Fitting a minibinder to a bacterial four helix bundle protein

The site on this bacterial four helix bundle protein poses a mixed chemical problem. Its helices present leucines, valines and a tyrosine beside positively charged lysines, while the flanking loops offer phenylalanines and exposed backbone. A binder has to cover the greasy surfaces without leaving the polar groups stranded.

Every structure and outcome here reflects a computer prediction of the interface, not a laboratory measurement.

Target sequence: MFQDINKLIVYQKAHKLVLEIYEVTKIFPREEQFALTSQMRRAAVSIPSNIVEGKARGSVKEYKRFLLMARGSLEELKYQMLLANDLNYLIEEKYIDLTKLSNEVGKLLNGLINKLQQGNPSGFPNN

Starting binder, a helical protein of 82 residues: SPTKEEAYGYAIILIVEALDFAENSGDPDFLRSVLQDFVASGDFKRILAAYVNGELTREEFEEKFYELLNQRADEAERRRAQ

Backbone model:
């Protein structure tokens, strides 16, 4: 049922993506510490950060705006993952797993954005 | 306490998030129907009014929203199961 809805699904998946990015970037070359490693971690953290900030703002308009920013950060991260893979910083198995998780986050973000734009919250009280 | 507009906006956010959960579940038609019935209910109107009036914080409103929604989901599940 809705019993697990207490935690927003996209937030949970985005948080998991952050943890995976921190794990895989531990073994990046030291020269990347303040370059690709830092940039990837920043982009990853921005995704759930924008989700929680958008929800906290409490309006539909602001939530949509912040969800769009989260989607932008996700696209930035996806490029950085591709770059890390092409530089041989990631093994292929890890790159595939990260891509699946990032695509899932993207689908969930788009689902929420679309519902907020065209949503039909049936039965909303007429007050 | 929130303005009426702020309270309604947050209620829409919760409804949209619950709808998104239903649509990504194993039984989207059932859960969507439960959500629709809850949003139309006196129980939802009561907690929304309490939130608008400052009797509930945003966090308390959200907690009660899911508590009541899941109670209705459990009742509806029992009715369709024999």
């Amino acid at each position: 049922m809705f019993q697990d809805i207490n935690k927003l699904i996209v937030y949970q998946k985005a948080h998991k993506l952050v943890l995976e990015i921190y794990e895989v970037t531990k073994i990046f070359p030291r020269e990347e510490q303040f370059a690709l490693t830092s940039q990837m971690r920043r982009a990853a953290v921005s995704i759930p950060s924008n989700i929680v900030e958008g929800k906290a703002r409490g309006s539909v308009k602001e939530y949509k705006r912040f969800l769009l920013m989260a989607r932008g950060s996700l696209e930035e991260l996806k490029y950085q993952m591709l770059l890390a893979n092409d530089l041989n910083y990631l093994i292929e198995e890890k790159y595939i797993d990260l891509t699946k998780l990032s695509n899932e986050v993207g689908k969930l973000l788009n689902g929420l954005i679309n519902k907020l734009q065209q949503g039909n919250p049936s039965g909303f009280p007429n007050n | 306490s929130p303005t009426k507009e702020e309270a309604y906006g947050y209620a829409i956010i919760l409804i949209v998030e619950a709808l998104d959960f239903a649509e990504n579940s194993g039984d989207p038609d059932f859960l969507r129907s439960v959500l629709q019935d809850f949003v139309a209910s006196g129980d939802f109107k009561r907690i929304l009014a309490a939130y608008v009036n400052g009797e509930l914080t945003r966090e308390e409103f959200e907690e009660k929203f899911y508590e009541l929604l899941n109670q209705r989901a459990d009742e509806a599940e029992r009715r369709r199961a024999q």

Each step applies one or more swaps to the best design so far and is judged against it. Target residues are always marked as such; all others belong to the binder.

1. The first step combines G9I, V39S and D74L. G9, on helix 1, grazes target G58 and V60; V39, on helix 2, rests against target F124; and D74, on helix 4, just reaches target M1. With these swaps, the binder is predicted to bind far more loosely, so the starting design stays. No reliable bound arrangement emerges. Crowding at position 9 or lost hydrophobic contact at 39 could be responsible.

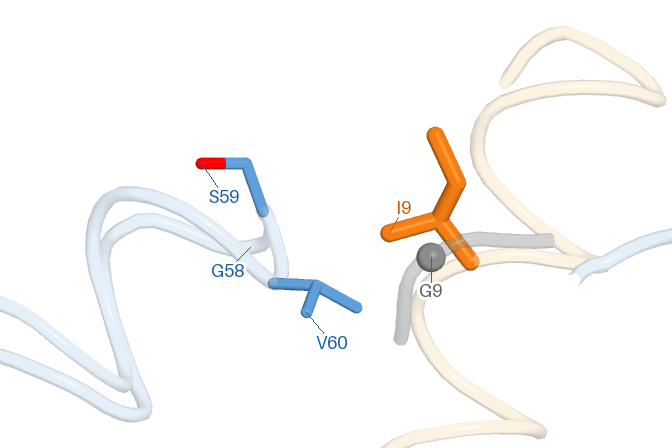
G9I beside target G58, S59 and V60, with the old side chain gray, the new one orange and target residues blue. These views use one predicted model apiece and draw its polar contacts as dashes; the text counts only contacts that most of the models share.

2. Next come E23A, L31E and N70E. E23 (helix 1) forms a salt bridge with target K115, L31 (helix 2) lies against target M1 and F2, and N70 (helix 4) hydrogen bonds to the backbone of target F2 and Q3. Grafting on these swaps leaves the predicted grip about the same, and they are not kept. All three positions lose most or all of their contact, while Y10 gains target G58. The original interactions may be too exposed to water to contribute much.

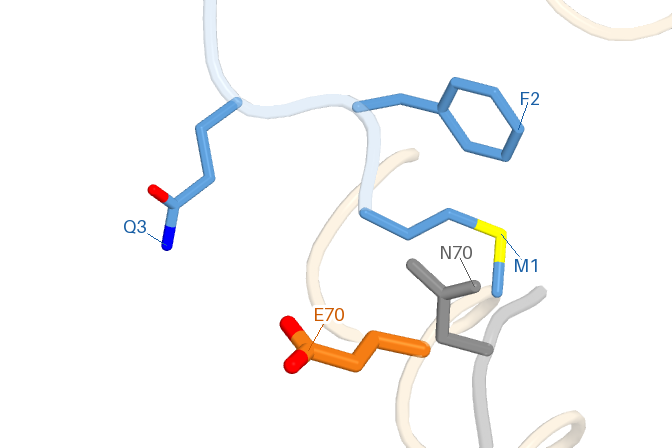
N70E with target M1, F2 and Q3.

3. This step makes A11E, E17R and F44S. A11 (helix 1) and F44 (helix 3) only brush target F124. E17 (helix 1) touches target L8, pairs with target K55 and hydrogen bonds to target Y63. The modelled complex binds far less tightly, and the swaps are dropped. The binder finds no dependable placement. Arginine facing a lysine suggests charge repulsion, although the other swaps could also disturb the binder's own core.

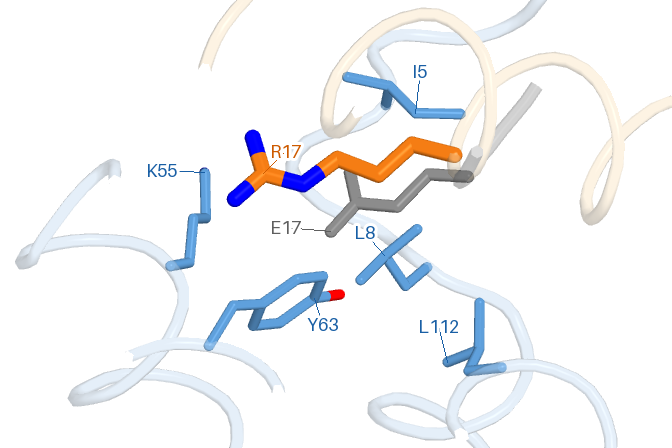
E17R among target I5, L8, K55, Y63 and L112.

4. G9F alone replaces the glycine that skims target G58 and V60. After this swap, the binder is expected to bind much more loosely, so glycine stays. The ring contacts target G58, S59, V60 and Y63, but I13 loses its packing against target G58, V16 against target L116, and E17 against target K55. A bulky residue here probably props helix 1 away from the target, which would also fit step 1.

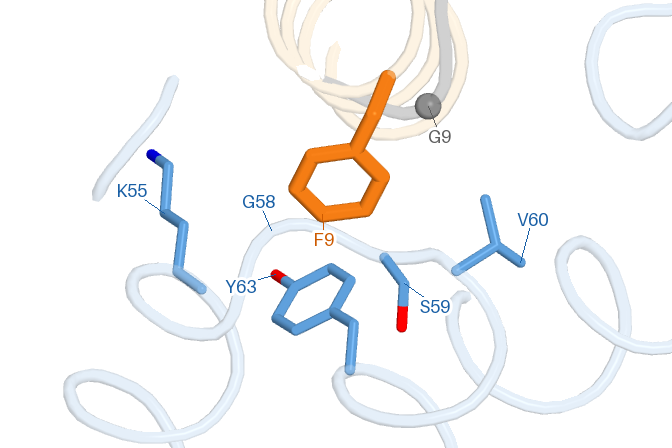
G9F with target K55, G58, S59, V60 and Y63.

5. N70E now comes by itself, replacing the amide that bonds to the backbone of target F2 and Q3. With glutamate in place, the binder is predicted to bind about as before, and the swap is set aside. The hydrogen bonding shifts to the backbone of target M1 and F2; Y10 gains target G58, and A22 loses target F2. The end of the target chain seems adaptable enough to accept either side chain.

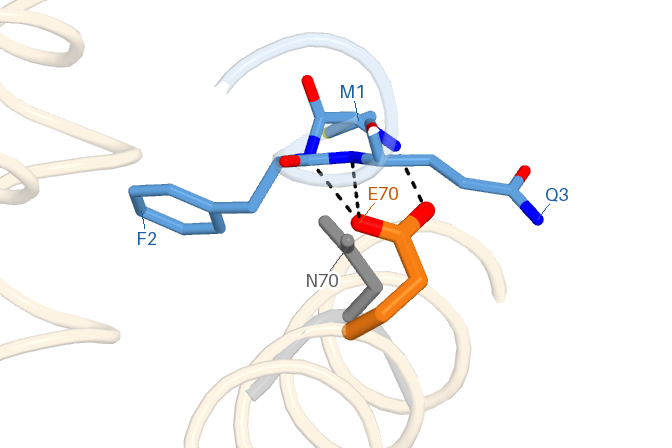
N70E beside target M1, F2 and Q3.

6. Y8Q, N70Y and E77M come together. Y8 (helix 1) touches target N127 and bonds to its backbone, N70 holds the backbone of target F2 and Q3, and E77 (helix 4) meets target M1. Adding these swaps improves the predicted grip, making this the best design so far. Q8 and M77 keep their predecessors' partners, while Y70 gives up the hydrogen bonds and leans on target Q3. Y10 gains target G58, and V39 gains target P125. More hydrophobic surface near the start of the target chain may help, but no single swap can be credited.

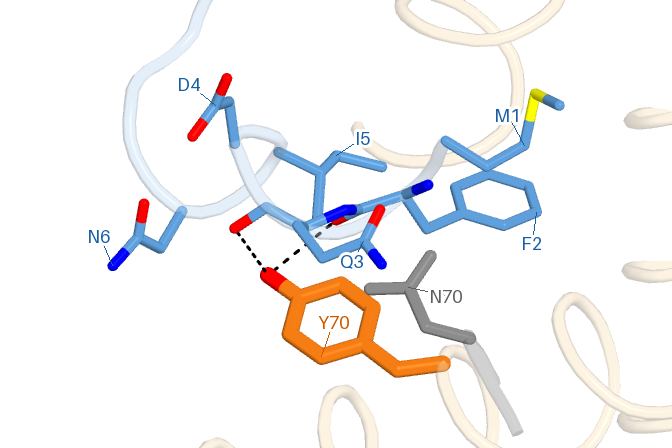
N70Y alongside target residues M1 through N6.

7. The next swaps are F21R, N24E and L31S. On helix 1, F21 nestles among target M1, F2, I5 and I9, and N24 touches target I9; L31 covers target M1 and F2. The resulting complex is computed to bind far less tightly, so the step 6 design stands. R21 keeps target I9 and bonds to the backbone of target K7, E24 adds target L108, S31 loses steady contact, and Y70 leaves target Q3. The new charges or the thinner hydrophobic cover could explain the loss.

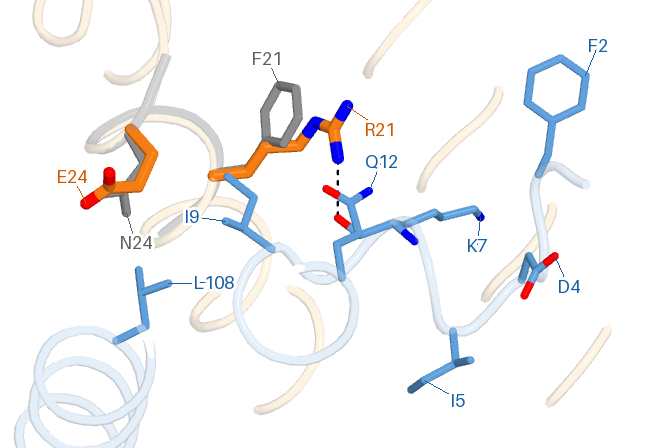
F21R and N24E with target residues including F2, I5, K7, I9 and L108.

8. V34F enlarges a helix 2 residue that sits against target F2. After the swap, predicted binding is much as before, and valine is retained. The ring still meets target F2. A18, F21 and E23 gain packing with target I5, D4 and K115 respectively, while I15 and L19 leave target P121 and L69 leaves target F2. The extra bulk appears merely to redistribute contact.

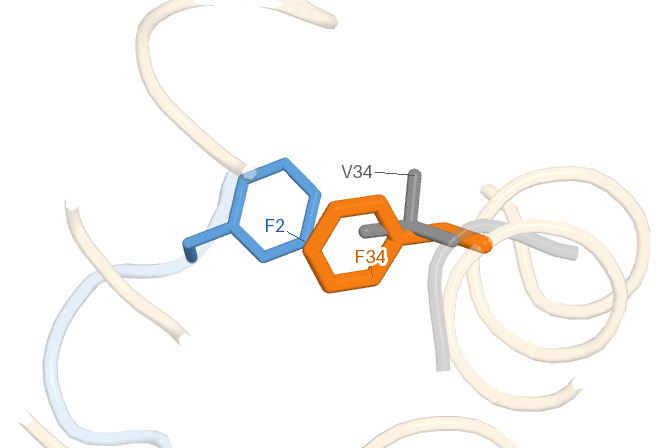
V34F next to target F2.

9. This step joins E17D, F21E and Y70S. E17 engages target L8, K55 and Y63; F21 contacts target M1, F2, I5 and I9; and Y70 touches target Q3. Once these swaps are made, the binder is expected to bind about as before, and they are not carried forward. D17 preserves the salt bridge and hydrogen bond. E21 touches target F2 and bonds to its backbone, S70 only grazes that residue, and Y66 gains a bond to the backbone of target Q3. New polar contacts plausibly offset the missing rings.

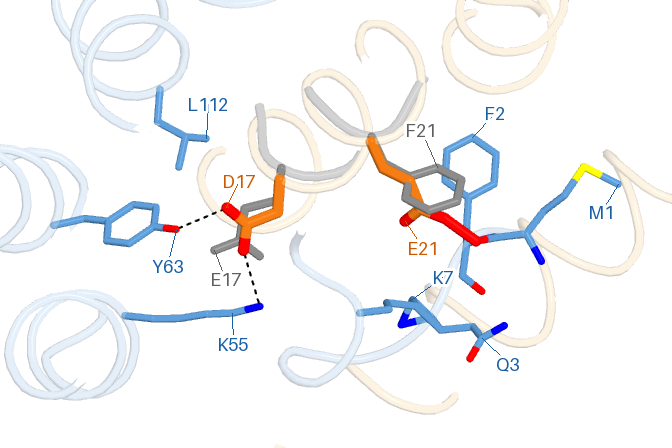
E17D and F21E with target residues including F2, Q3, K55 and Y63.

10. E23K, Q36M and K45R follow. E23 pairs with target K115, Q36 (helix 2) lies on target F124, and K45 (helix 3) has no lasting target contact. Grafting them onto the best design so far greatly loosens its predicted grip, and they are discarded. K23 scarcely reaches target K115, M36 moves to target S122, and R45 bonds to the backbone of target N127. I15 loses target P121, and L35 loses target F124. Since step 2 tolerates losing the salt bridge, repulsion between lysines or disturbance of this target loop is the likelier cause.

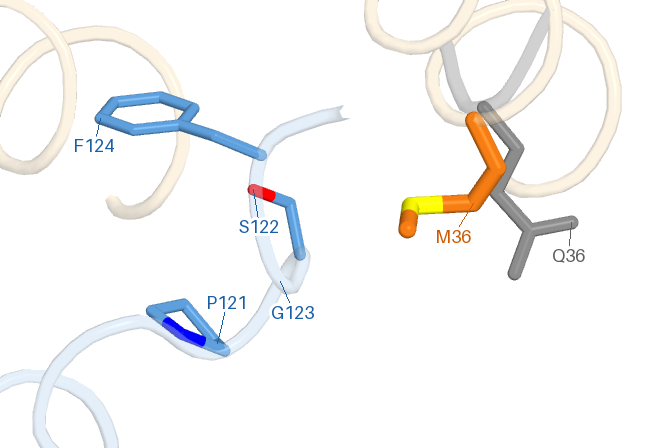
Q36M beside target P121, S122, G123 and F124.

11. Here the swaps are Y10T, E62D and L69E. Y10 (helix 1) rests on target G58; on helix 4, E62 forms a salt bridge with target K55 and L69 touches target F2. The complex is predicted to bind far less tightly, so none is kept. With no trustworthy bound structure, contacts cannot explain the result. Shorter reach toward the lysine, a lost ring and a charge against phenylalanine are all candidates.

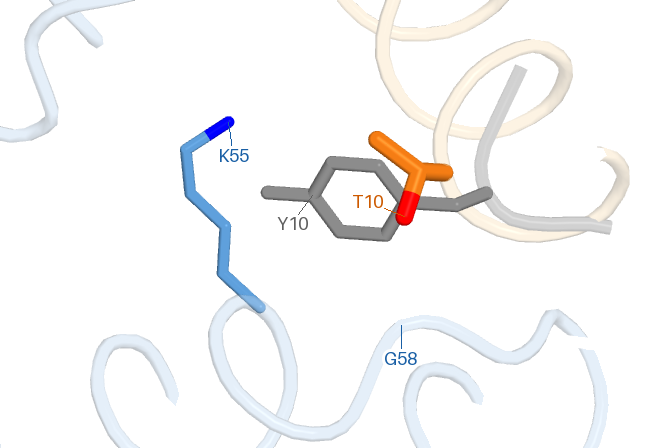
Y10T with target K55 and G58.

12. Q8Y and Y70N restore two starting residues, alongside R58N on helix 4. Q8 bonds to the backbone of target N127, R58 bonds to that of target A56, and Y70 touches target Q3. After these swaps, the binder is expected to bind more loosely, and the step 6 design remains. Y8 touches target N127 without the hydrogen bond, N70 regains the backbone of target F2, and N58 makes no steady contact. Asparagine may be too short at 58, though the reversions could equally be undoing the earlier gain.

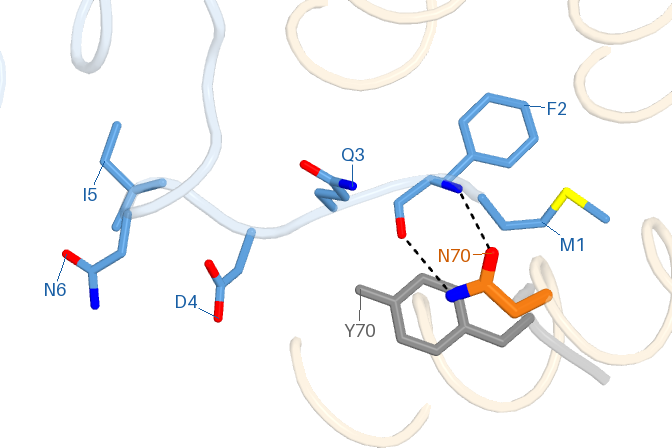
Y70N alongside target residues M1 through N6.

13. D74N removes a charge from a helix 4 position that now has no steady target contact. With this swap, the binder is predicted to bind about as before, and aspartate stays. Asparagine makes no lasting contact either, suggesting that this charge matters little.

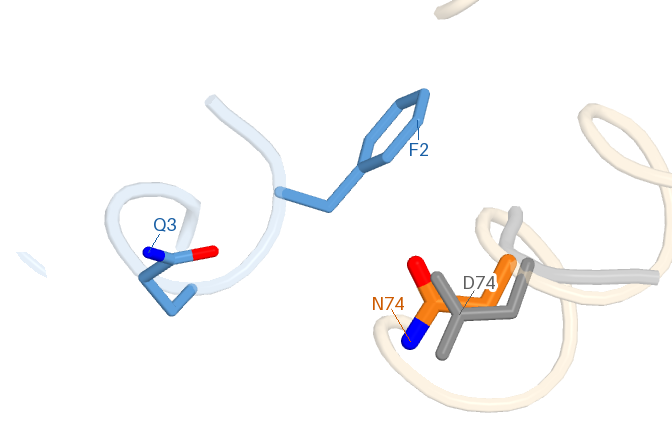
D74N with target F2 and Q3.

14. D74S puts a smaller polar residue at the same unengaged position. Introducing it leaves the computed grip essentially unchanged, and it is not retained. Serine also stays clear of the target. Elsewhere, I12 replaces I15 and L19 against target P121, and V39 leaves target P125, apparently at little net cost.

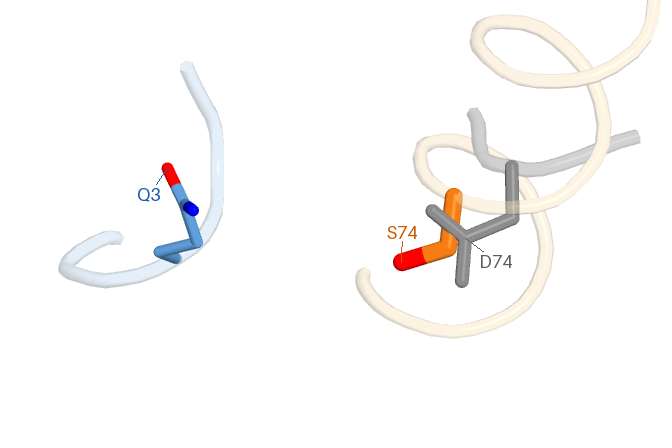
D74S with target Q3.

15. D20Q alters a helix 1 residue that touches target L112 and forms a salt bridge with target K115. The modelled complex binds more tightly, and this variant becomes the best design so far. Q20 gives up the salt bridge, hydrogen bonds to the backbone of target V10 and L108, and lies against target L108 and L112. Among other shifts, V16 gains target L112, while F21 and L31 release target M1. The longer, neutral side chain probably suits these leucines better than a charge does, while still reaching backbone partners.

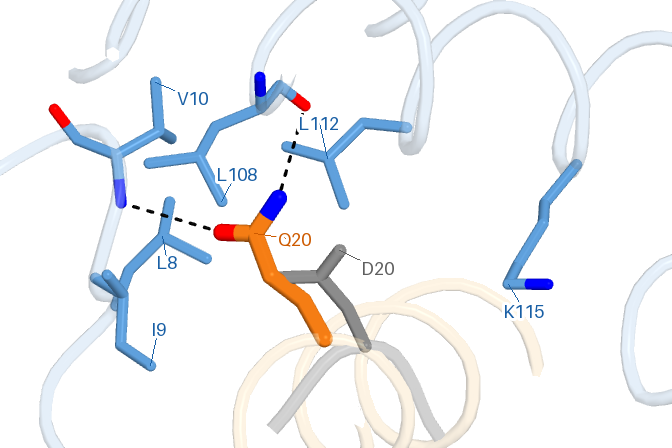
D20Q among target L8, I9, V10, L108, L112 and K115.

16. F21R alone replaces the ring that now rests on target D4 and I5. After this swap, the binder is predicted to bind far more loosely, so phenylalanine stays. As in step 7, R21 touches target I9 and bonds to the backbone of target K7. F30 and L31 lose target F2, and I13 loses target K55, though E63 gains target Q3. Because glutamate is tolerated here in step 9, albeit with other swaps, arginine's positive charge or length is a likelier cause than loss of the ring alone.

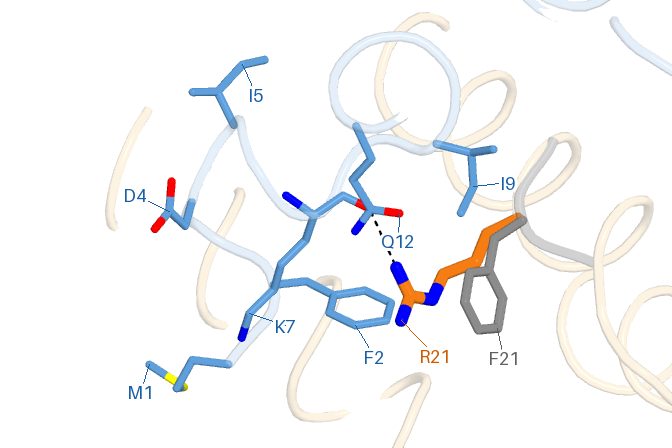
F21R with target residues including F2, D4, I5, K7 and I9.

The best design overall comes from step 15. It carries Y8Q, D20Q, N70Y and E77M, and is predicted to bind more tightly than the start, with a confidently modelled interface.

Final sequence: SPTKEEAQGYAIILIVEALQFAENSGDPDFLRSVLQDFVASGDFKRILAAYVNGELTREEFEEKFYELLYQRADEAMRRRAQ

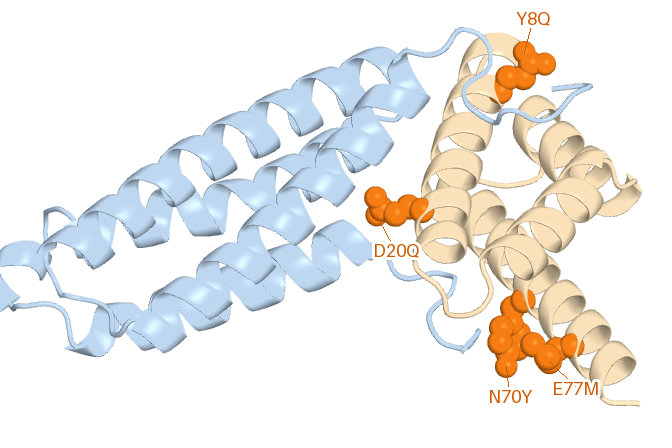
The whole final complex, with the target pale blue, the binder pale orange and side chains that differ from the start as orange spheres.

The predictions favor a binder whose helix 1 lies close along the target. That means glycine at 9 and hydrophobic residues at 12, 13 and 16 to cover target V60, Y63, L112 and L116. Position 20 does better with glutamine than aspartate, the only gain traced to a single swap. An acid at 17, either glutamate or apparently aspartate, complements target K55 and Y63. E62 also pairs with that lysine and R58 reaches the backbone of target A56, although neither is tested alone.

Around this center, the favored design covers target F2 and I5 with F21, F30, L31, Y66, L69, Y70 and M77, and target F124 with residues including I15, L35 and V39. Q8, Y70 and M77 are supported as a set, while positions 34, 70 and 74 allow some variation. The predictions argue most clearly against bulk at 9 and arginine at 21. Less directly, they discourage positive charges at 17 and 23, where the binder faces the target's lysines.